# A nanobody against the helical face of a Bacteroidota/Chlorobiota cytochrome c domain protein

This site poses a problem of mixed chemistry. Its helices expose many small or polar side chains, interspersed with charges and a little hydrophobic surface, and an adjoining loop offers bare backbone. A binder must cover this shallow relief while satisfying the polar groups it buries.

The target is a cytochrome c domain-containing protein from the Bacteroidota/Chlorobiota group, possibly a single domain of it: MQPHHFSLRHPLIRISTTLLLCFFCPTCAEPAKDSASPDSVWLKGTSDEKFHTVARQLRGFDMAMMETAHRYTELYWAGRDGNWQYAKYQAEKIRTAIENGLQRRPKRAASAQTFLTFVLPEMLTAIEKQDSSLFWNRFGALTSTCNACHEAEKVAFINVAPPETRLSPAHLFK

The starting binder is a 114-residue nanobody: QVQLVESGGGLVQAEGSLRLSCLVSGDTFRYYFMGWYRQAPGKQREFVARILDERYIEYADSVRGRFTISKDNSKKTLYLQMGSLQPEDTAVYYCRLYGYRSYWGQGTQVTVSS

Folding the sequences together gives this model.
């Protein structure tokens, strides 16, 4: 004959202990997020809030297009000079500018696909071969793709054409 | 200078087929985006289709599955094969080349009778 143990009181003791732990933990604020880096005049808040602010200041694909427009112009003059190293430098930087812009505006990836995977690599091939006739043919295709994408993106009023005036200080005299 | 000349328009019965052609002068044809646009009376010109090559083709929703755009590089000719034509397809059809300028043909009339 063994009577049942009254161990059924364990739940009450555990409930009390749990309530005490919850009662004495009201100051479990997020650790040091707000002090992980000092505020500045315009960068304030948590690290996440600061990165959000910086990301907005970088803007979107329009800034990538601003850099691309400059480098397109330099690529043209590099081709006019037969400066193949400078042409390669600018064409590769166009790729970087667009890729960085797509990280900020992923919605544009479909529109940029033809340019990044077909047109720009063929431009780089013409530069590597140092073939002037091929270069100008591929430069035409590159320009055409810019304008097709601008229409697809509802900005056809931005028409891309070769520069008429040389404003670049970069020049290879022959 | 680039010139675009459309041909192949005409009168066709509903559910019929028609093939438009656009002959391009100059050496810039192969690597340029080209397209077809149309304008019905009293409406704005609207996009129909564009092509760079067989890998990169776009269609307006209203023509997808009925129209086929293609290029023949050896003939420097852009095509639009139009099938299952309806009265709503009645318009002047324009060829476009996306070059250093916006180049347009003079247009070809397509009339679909019910």
């Amino acid at each position: 004959m063994q009577p049942h143990h009254f161990s059924l009181r364990h739940p009450l003791i555990r409930i009390s202990t749990t309530l005490l732990l919850c009662f004495f933990c009201p100051t479990c604020a997020e650790p040091a997020k707000d002090s992980a880096s000092p505020d500045s005049v315009w960068l304030k808040g948590t690290s996440d809030e600061k990165f959000h602010t910086v990301a907005r200041q970088l803007r979107g694909f329009d800034m990538a297009m601003m850099e691309t427009a400059h480098r397109y112009t330099e690529l043209y003059w590099a081709g006019r000079d037969g400066n193949w190293q400078y042409a390669k430098y600018q064409a590769e930087k166009i790729r970087t500018a667009i890729e960085n812009g797509l990280q900020r505006r992923p919605k544009r990836a479909a529109s940029a696909q033809t340019f990044l995977t077909f047109v720009l690599p063929e431009m780089l091939t013409a530069i590597e071969k140092q073939d002037s006739s091929l270069f100008w043919n591929r430069f035409g295709a590159l320009t055409s793709t810019c304008n097709a994408c601008h229409e697809a993106e509802k900005v056809a009023f931005i028409n891309v054409a070769p520069p008429e005036t040389r404003l670049s200080p970069a020049h290879l005299f022959k | 200078q680039v010139q675009l000349v459309e041909s192949g328009g005409g009168l066709v019965q509903a559910e019929g087929s028609l093939r438009l052609s656009c002959l391009v002068s100059g050496d810039t044809f192969r690597y340029y985006f080209m397209g077809w646009y149309r304008q019905a009376p009293g409406k704005q010109r609207e996009f129909v289709a564009r092509i760079l090559d067989e890998r990169y083709i776009e269609y307006a929703d209203s023509v997808r599955g009925r129209f086929t755009i293609s290029k023949d590089n050896s003939k420097k000719t852009l095509y639009l094969q139009m099938g299952s034509l309806q009265p709503e397809d009645t318009a002047v059809y324009y060829c476009r080349l996306y070059g250093y300028r916006s180049y347009w043909g003079q247009g070809t009339q397509v009339t679909v009778s019910s």

All structures and outcomes here come from computational prediction and scoring, with nothing measured at the bench. Numbering is sequential along each chain and follows no antibody scheme. Every swap is in the binder, and each mutant is built on and compared with the current lead, initially the starting design.

## The CDR loops and their footing on the target

The first mutant combines L52F, R55E, E58K and Y100I. In CDR2, L52 and R55 rest on target F118 and E58 grazes target A152. In CDR3, Y100 lies against target G140, T143 and P162 and hydrogen-bonds to N159 through the backbone. The mutant is a far poorer predicted binder. No reliable pose emerges, so the two charge reversals cannot be separated from the two changes in shape.

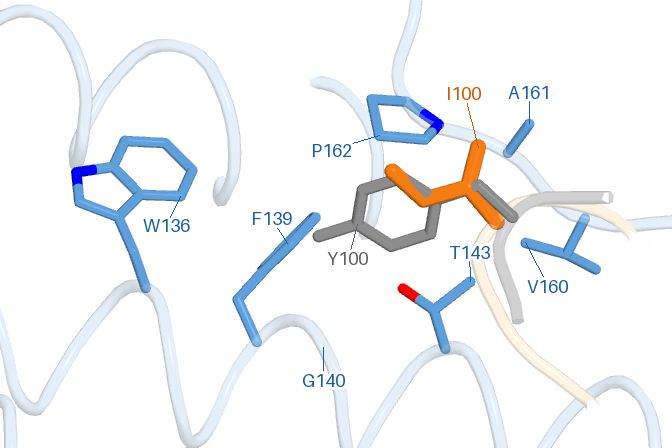
Y100I overlaid on the lead's pose near G140, T143 and P162, with the old side chain in gray, the new one in orange and target residues in blue. These views use one predicted model apiece and draw its polar contacts as dashes; only those that persist from model to model count as bonds in the text.

G99T adds a branched side chain at a CDR3 glycine that only brushes target N147. The modelled interface deteriorates sharply, leaving no dependable pose. With so little direct contact at stake, the likely cause lies within the loop, since glycine permits backbone angles that threonine disfavors.

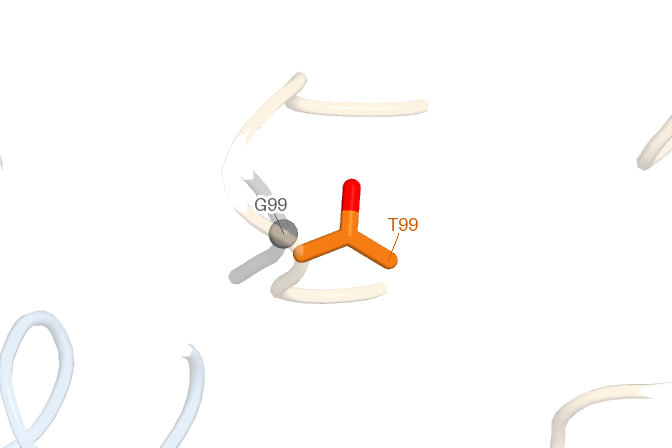
G99T, with no target residue near enough to be drawn.

Y32S, R55Y, Y98R and Y100W come together. Y32 covers target G140, A141 and S144, while Y98 lies on target A148 and E151 and hydrogen-bonds to E151 and, through the backbone, S144. R55 and Y100 sit as described above. This mutant is inferior by the score. R98 gains a salt bridge to target E151, Y55 meets Q113 and F118, and W100 lies on A161 and P162, but S32 scarcely reaches S144. The pose shifts, Y31 loses target R138, and binder R30 pairs with E122 while approaching the like-charged R138. Lost packing may outweigh the new ion pairs, though no swap is isolated.

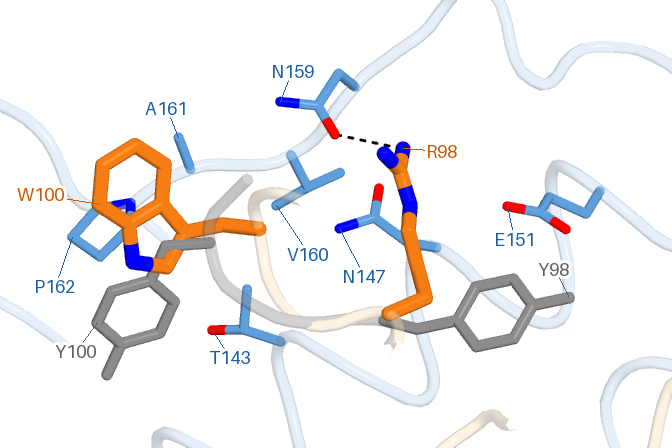
Y100W and Y98R beside target N147, E151, N159 and P162.

Y32A alone trims the CDR1 ring over target G140, A141 and S144 to a methyl group. Predicted binding is much weaker, and the model finds no convincing pose. These small target residues leave a flat patch that a ring can cover and alanine probably cannot reach.

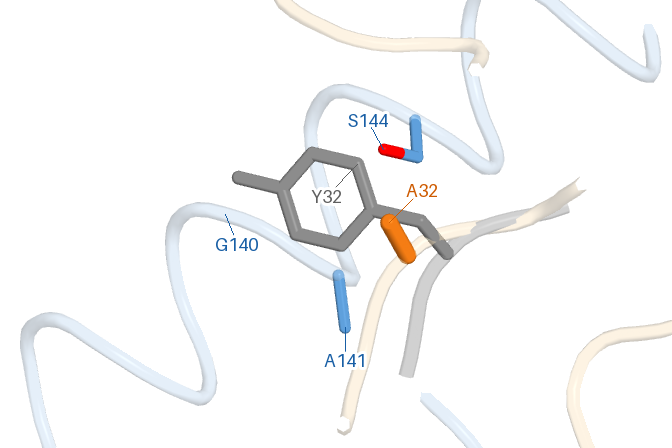
Y32A opposite target G140, A141 and S144.

R101Y replaces a CDR3 arginine that has no steady contact with the target. The result is a poorer predicted binder. The tyrosine makes no steady contact either, so the contacts do not explain the loss.

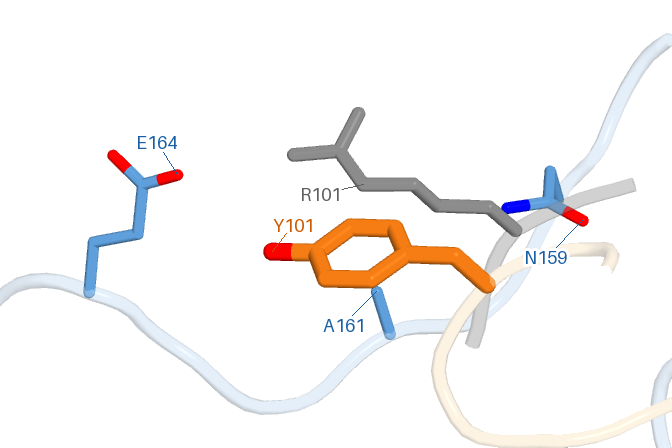
R101Y with target N159, A161 and E164.

## The central helix and neighboring loop

F33H alters the CDR1 residue that sits against target T114, T145 and A148 and forms a backbone hydrogen bond to S144. The modelled interface improves, and this mutant becomes the current lead. H33 keeps the backbone bond, packs against S144, T145 and A148, and hydrogen-bonds to T145. A polar ring plausibly suits these hydroxyl-bearing neighbors, even though R50 loses its salt bridge to target E151 and L52 slips off F118.

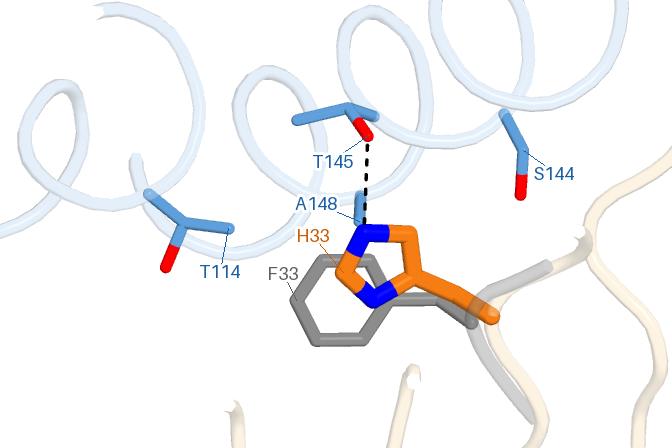
F33H among target T114, S144, T145 and A148.

The next mutant carries R50Y, R55Y, R96N and Y98H. R96 forms a salt bridge with target E151, to which Y98 also hydrogen-bonds, whereas R50 now only skims that region and R55 skims F118 and E122. By the score it is far inferior, and it has no reliable pose. Removing both arginines near E151 may leave that carboxylate poorly compensated, but the swaps are confounded.

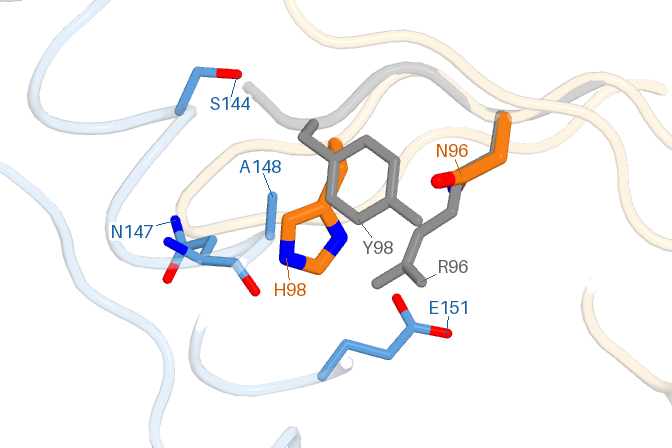
Y98H and R96N overlaid on the lead's pose beside target S144, N147, A148 and E151.

Y32L, L52I, Y56W and Y100V touch all three CDRs. Y32 lies on target G140 and S144, L52 grazes V119 and T145, Y56 rests on T114, and Y100 meets T143 and P162. The modelled interface deteriorates severely, with no credible pose. Replacing the rings at 32 and 100 with shorter, branched chains could be responsible, although the CDR2 swaps may contribute.

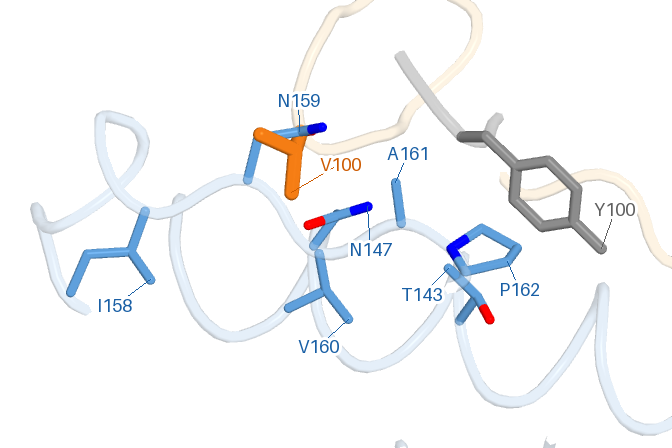
Y100V overlaid on the lead's pose near target T143, N159 and P162.

Y100L changes only the tyrosine that packs against target T143 and P162 and makes the backbone bond to N159. It gives a much poorer predicted binder, for which no pose is trustworthy. Hydrophobicity alone is evidently insufficient here, and leucine's forked shape may fit badly against the target loop.

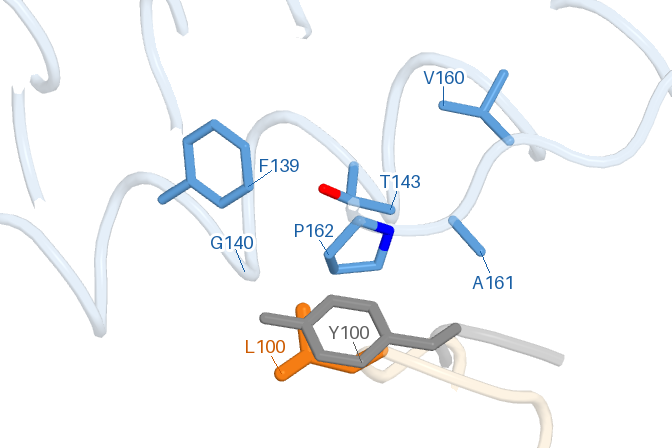
Y100L near target T143, A161 and P162.

Y32F, R55K, Y98H and Y100L are then combined. The three tyrosines respectively cover target G140 and S144, the stretch from S144 to E151, and T143 and P162, while R55 is peripheral. This mutant scores far below the current lead and lacks a settled pose. Y100L alone causes a comparable loss, so little can be concluded about its companions.

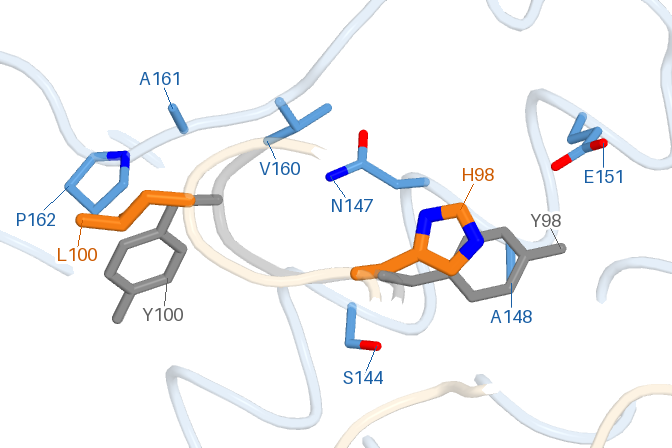
Y100L and Y98H overlaid on the lead's pose with target S144, A148, E151 and P162.

Another mutant joins Y31E, Y32Q, G99T and Y100N. Y31 packs against target N137, R138 and A141, and G99 now has a backbone hydrogen bond to N147, with Y32 and Y100 placed as before. Predicted binding falls steeply. E31 forms a salt bridge with target R138, T99 and N100 preserve their backbone bonds, and N100 meets A161 and P162, but Q32 makes only glancing contact. The ion pair apparently cannot offset the loss of aromatic surface, and G99T, already costly alone, may add to the damage.

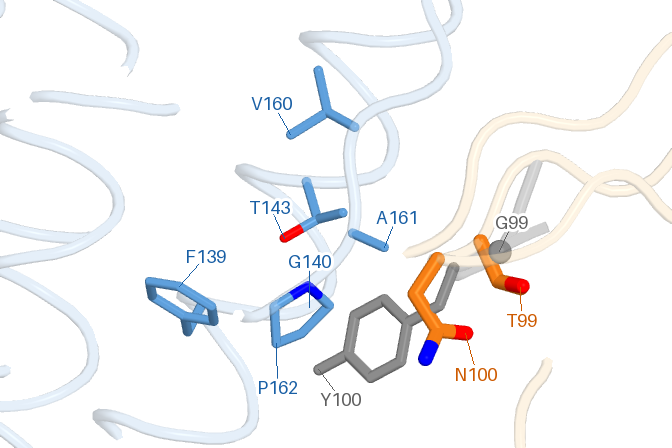
Y100N and G99T near target G140, T143, A161 and P162.

## The aromatic core and its rim

Y32F, L52G, R55L and Y98F are introduced together. Y32 covers target G140 and S144, Y98 lies along S144, A148 and E151 and hydrogen-bonds to E151, and L52 and R55 make only marginal contacts. The mutant is a better predicted binder, and all four swaps pass into the current lead.

F32 adds contact with target A141, and F98 adds N147 while giving up the hydrogen bond to E151. G52 and L55 merely brush T114 and Q113. Elsewhere, R50 regains its salt bridge to E151, D27 makes a backbone bond to N137, Y31 leaves N137 and gains F118, and H33 loses its bond to T145. Keeping the rings while shedding hydroxyls and CDR2 bulk may allow closer seating, but no single swap can be credited.

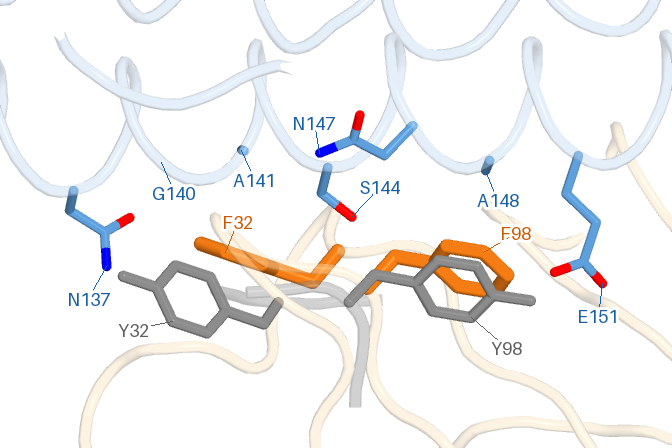
Y98F and Y32F along target G140, A141, S144, N147, A148 and E151.

H33F restores the original residue where histidine now packs against target T145 and A148 and retains the backbone bond to S144. This mutant is superior by the score and becomes the current lead. F33 keeps those contacts and reaches T114 again. Histidine's earlier advantage probably depended on its hydrogen bond to T145; without that bond, the larger nonpolar ring seems to fit better.

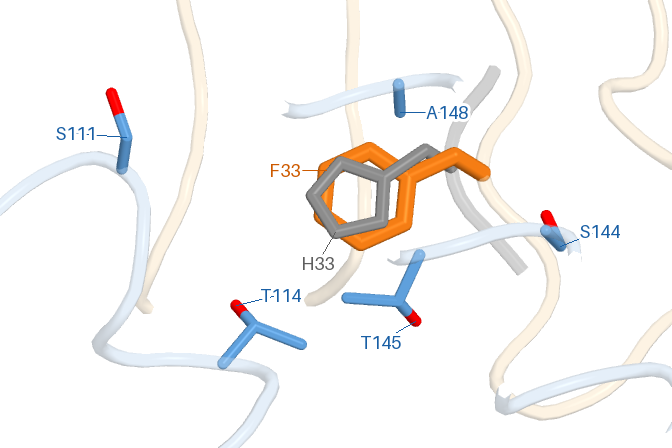
H33F beside target T114, S144, T145 and A148.

D27R reverses the charge of a CDR1 residue that holds target N137 through a backbone hydrogen bond. The modelled interface deteriorates. R27 has no steady contact, T28 takes over the bond to N137, and R50 no longer packs against E151. A small rearrangement of the loop may be the cause, perhaps encouraged by the positive charge of nearby target R138.

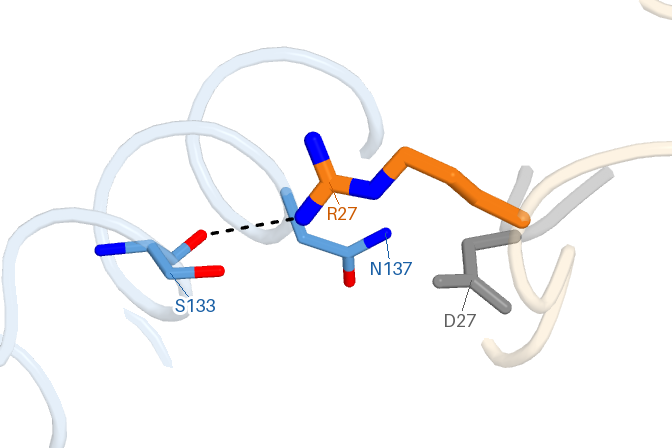
D27R near target S133 and N137.

Y100M replaces the ring that now rests on target A161 and P162, beside the backbone bond to N159. The score is essentially unchanged, and the current lead keeps tyrosine. M100 reproduces the same contacts, which suggests that a long, flexible chain can substitute for the ring. Leucine could not, although it was tested in an earlier lead.

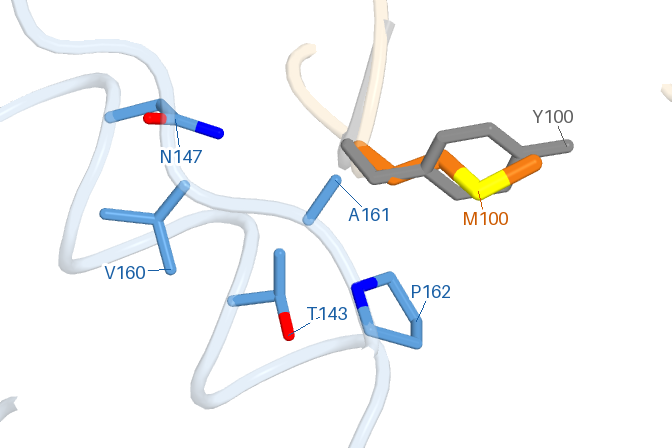
Y100M with target T143, A161 and P162.

Y100G removes that same side chain from target A161 and P162 altogether. The mutant is a far poorer predicted binder and yields no reliable pose. Glycine could in principle still form the backbone bond, so lost packing, or excess flexibility next to G99, is the likelier cause.

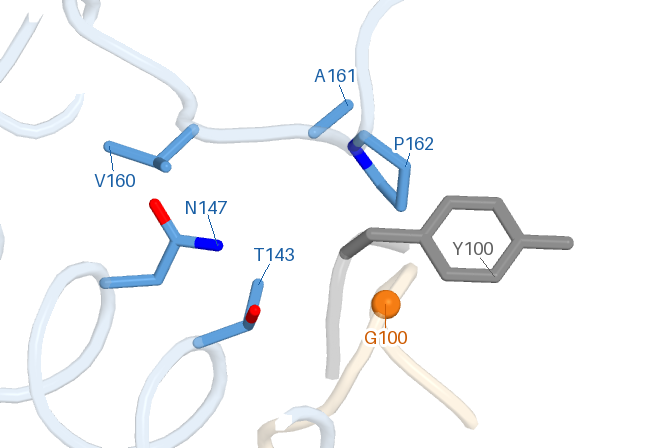
Y100G overlaid on the lead's pose near target T143, A161 and P162.

L55F enlarges the CDR2 leucine, which in the current lead packs against target F118. The modelled interface neither improves nor deteriorates appreciably, and leucine is retained. F55 also rests on F118, while Y31 loses that contact and Y100 trades A161 for G140 and T143. The extra ring seems to redistribute packing without a net gain.

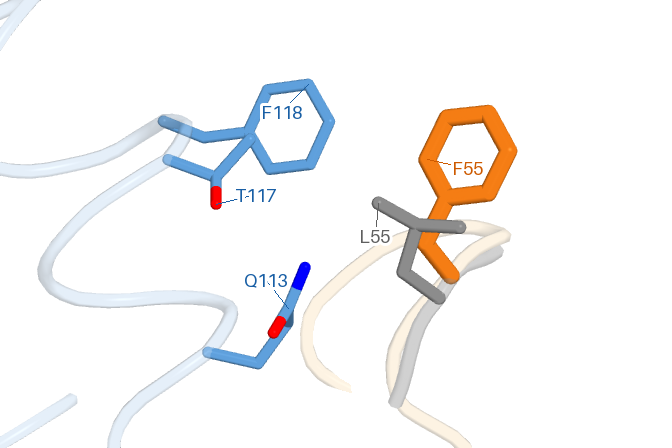
L55F beside target Q113, T117 and F118.

## What the site asks of a binder

The best design overall carries Y32F, L52G, R55L and Y98F, with position 33 back at phenylalanine. It is a far better predicted binder than the start, and its interface is modelled with confidence.

Its sequence is: QVQLVESGGGLVQAEGSLRLSCLVSGDTFRYFFMGWYRQAPGKQREFVARIGDELYIEYADSVRGRFTISKDNSKKTLYLQMGSLQPEDTAVYYCRLFGYRSYWGQGTQVTVSS

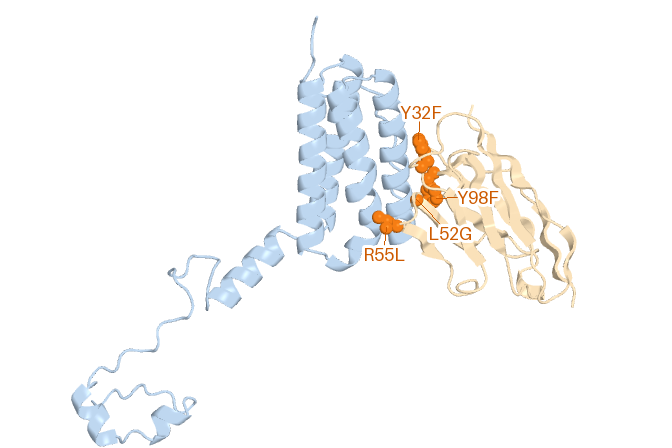
The whole final complex, with the target in pale blue, the binder in pale orange and side chains that differ from the start as orange spheres.

The predictions favor aromatic rings along the helix from target G140 to E151. Binder F32 covers G140, A141 and S144, F33 spans T114, T145 and A148, and F98 extends from S144 to E151. Histidine at 33 is favored only in the setting where it hydrogen-bonds to T145. Backbone bonds from binder positions 27, 33, 98, 99 and 100 secure these loops to target N137, S144, N147 and N159.

Around this core, the favored design meets target E151 with R50, R96 and the hydroxyl of Y37. It covers target F118 with Y31, D53 and L55, where phenylalanine serves about as well as leucine. Position 100 needs a side chain that can lie along target A161 and P162, as tyrosine and methionine do.

The predictions argue against shrinking position 32, replacing G99 with threonine, putting leucine or glycine at 100, and making the D27R or R101Y swaps. They also disfavor the mutants that gain salt bridges while giving up aromatic packing.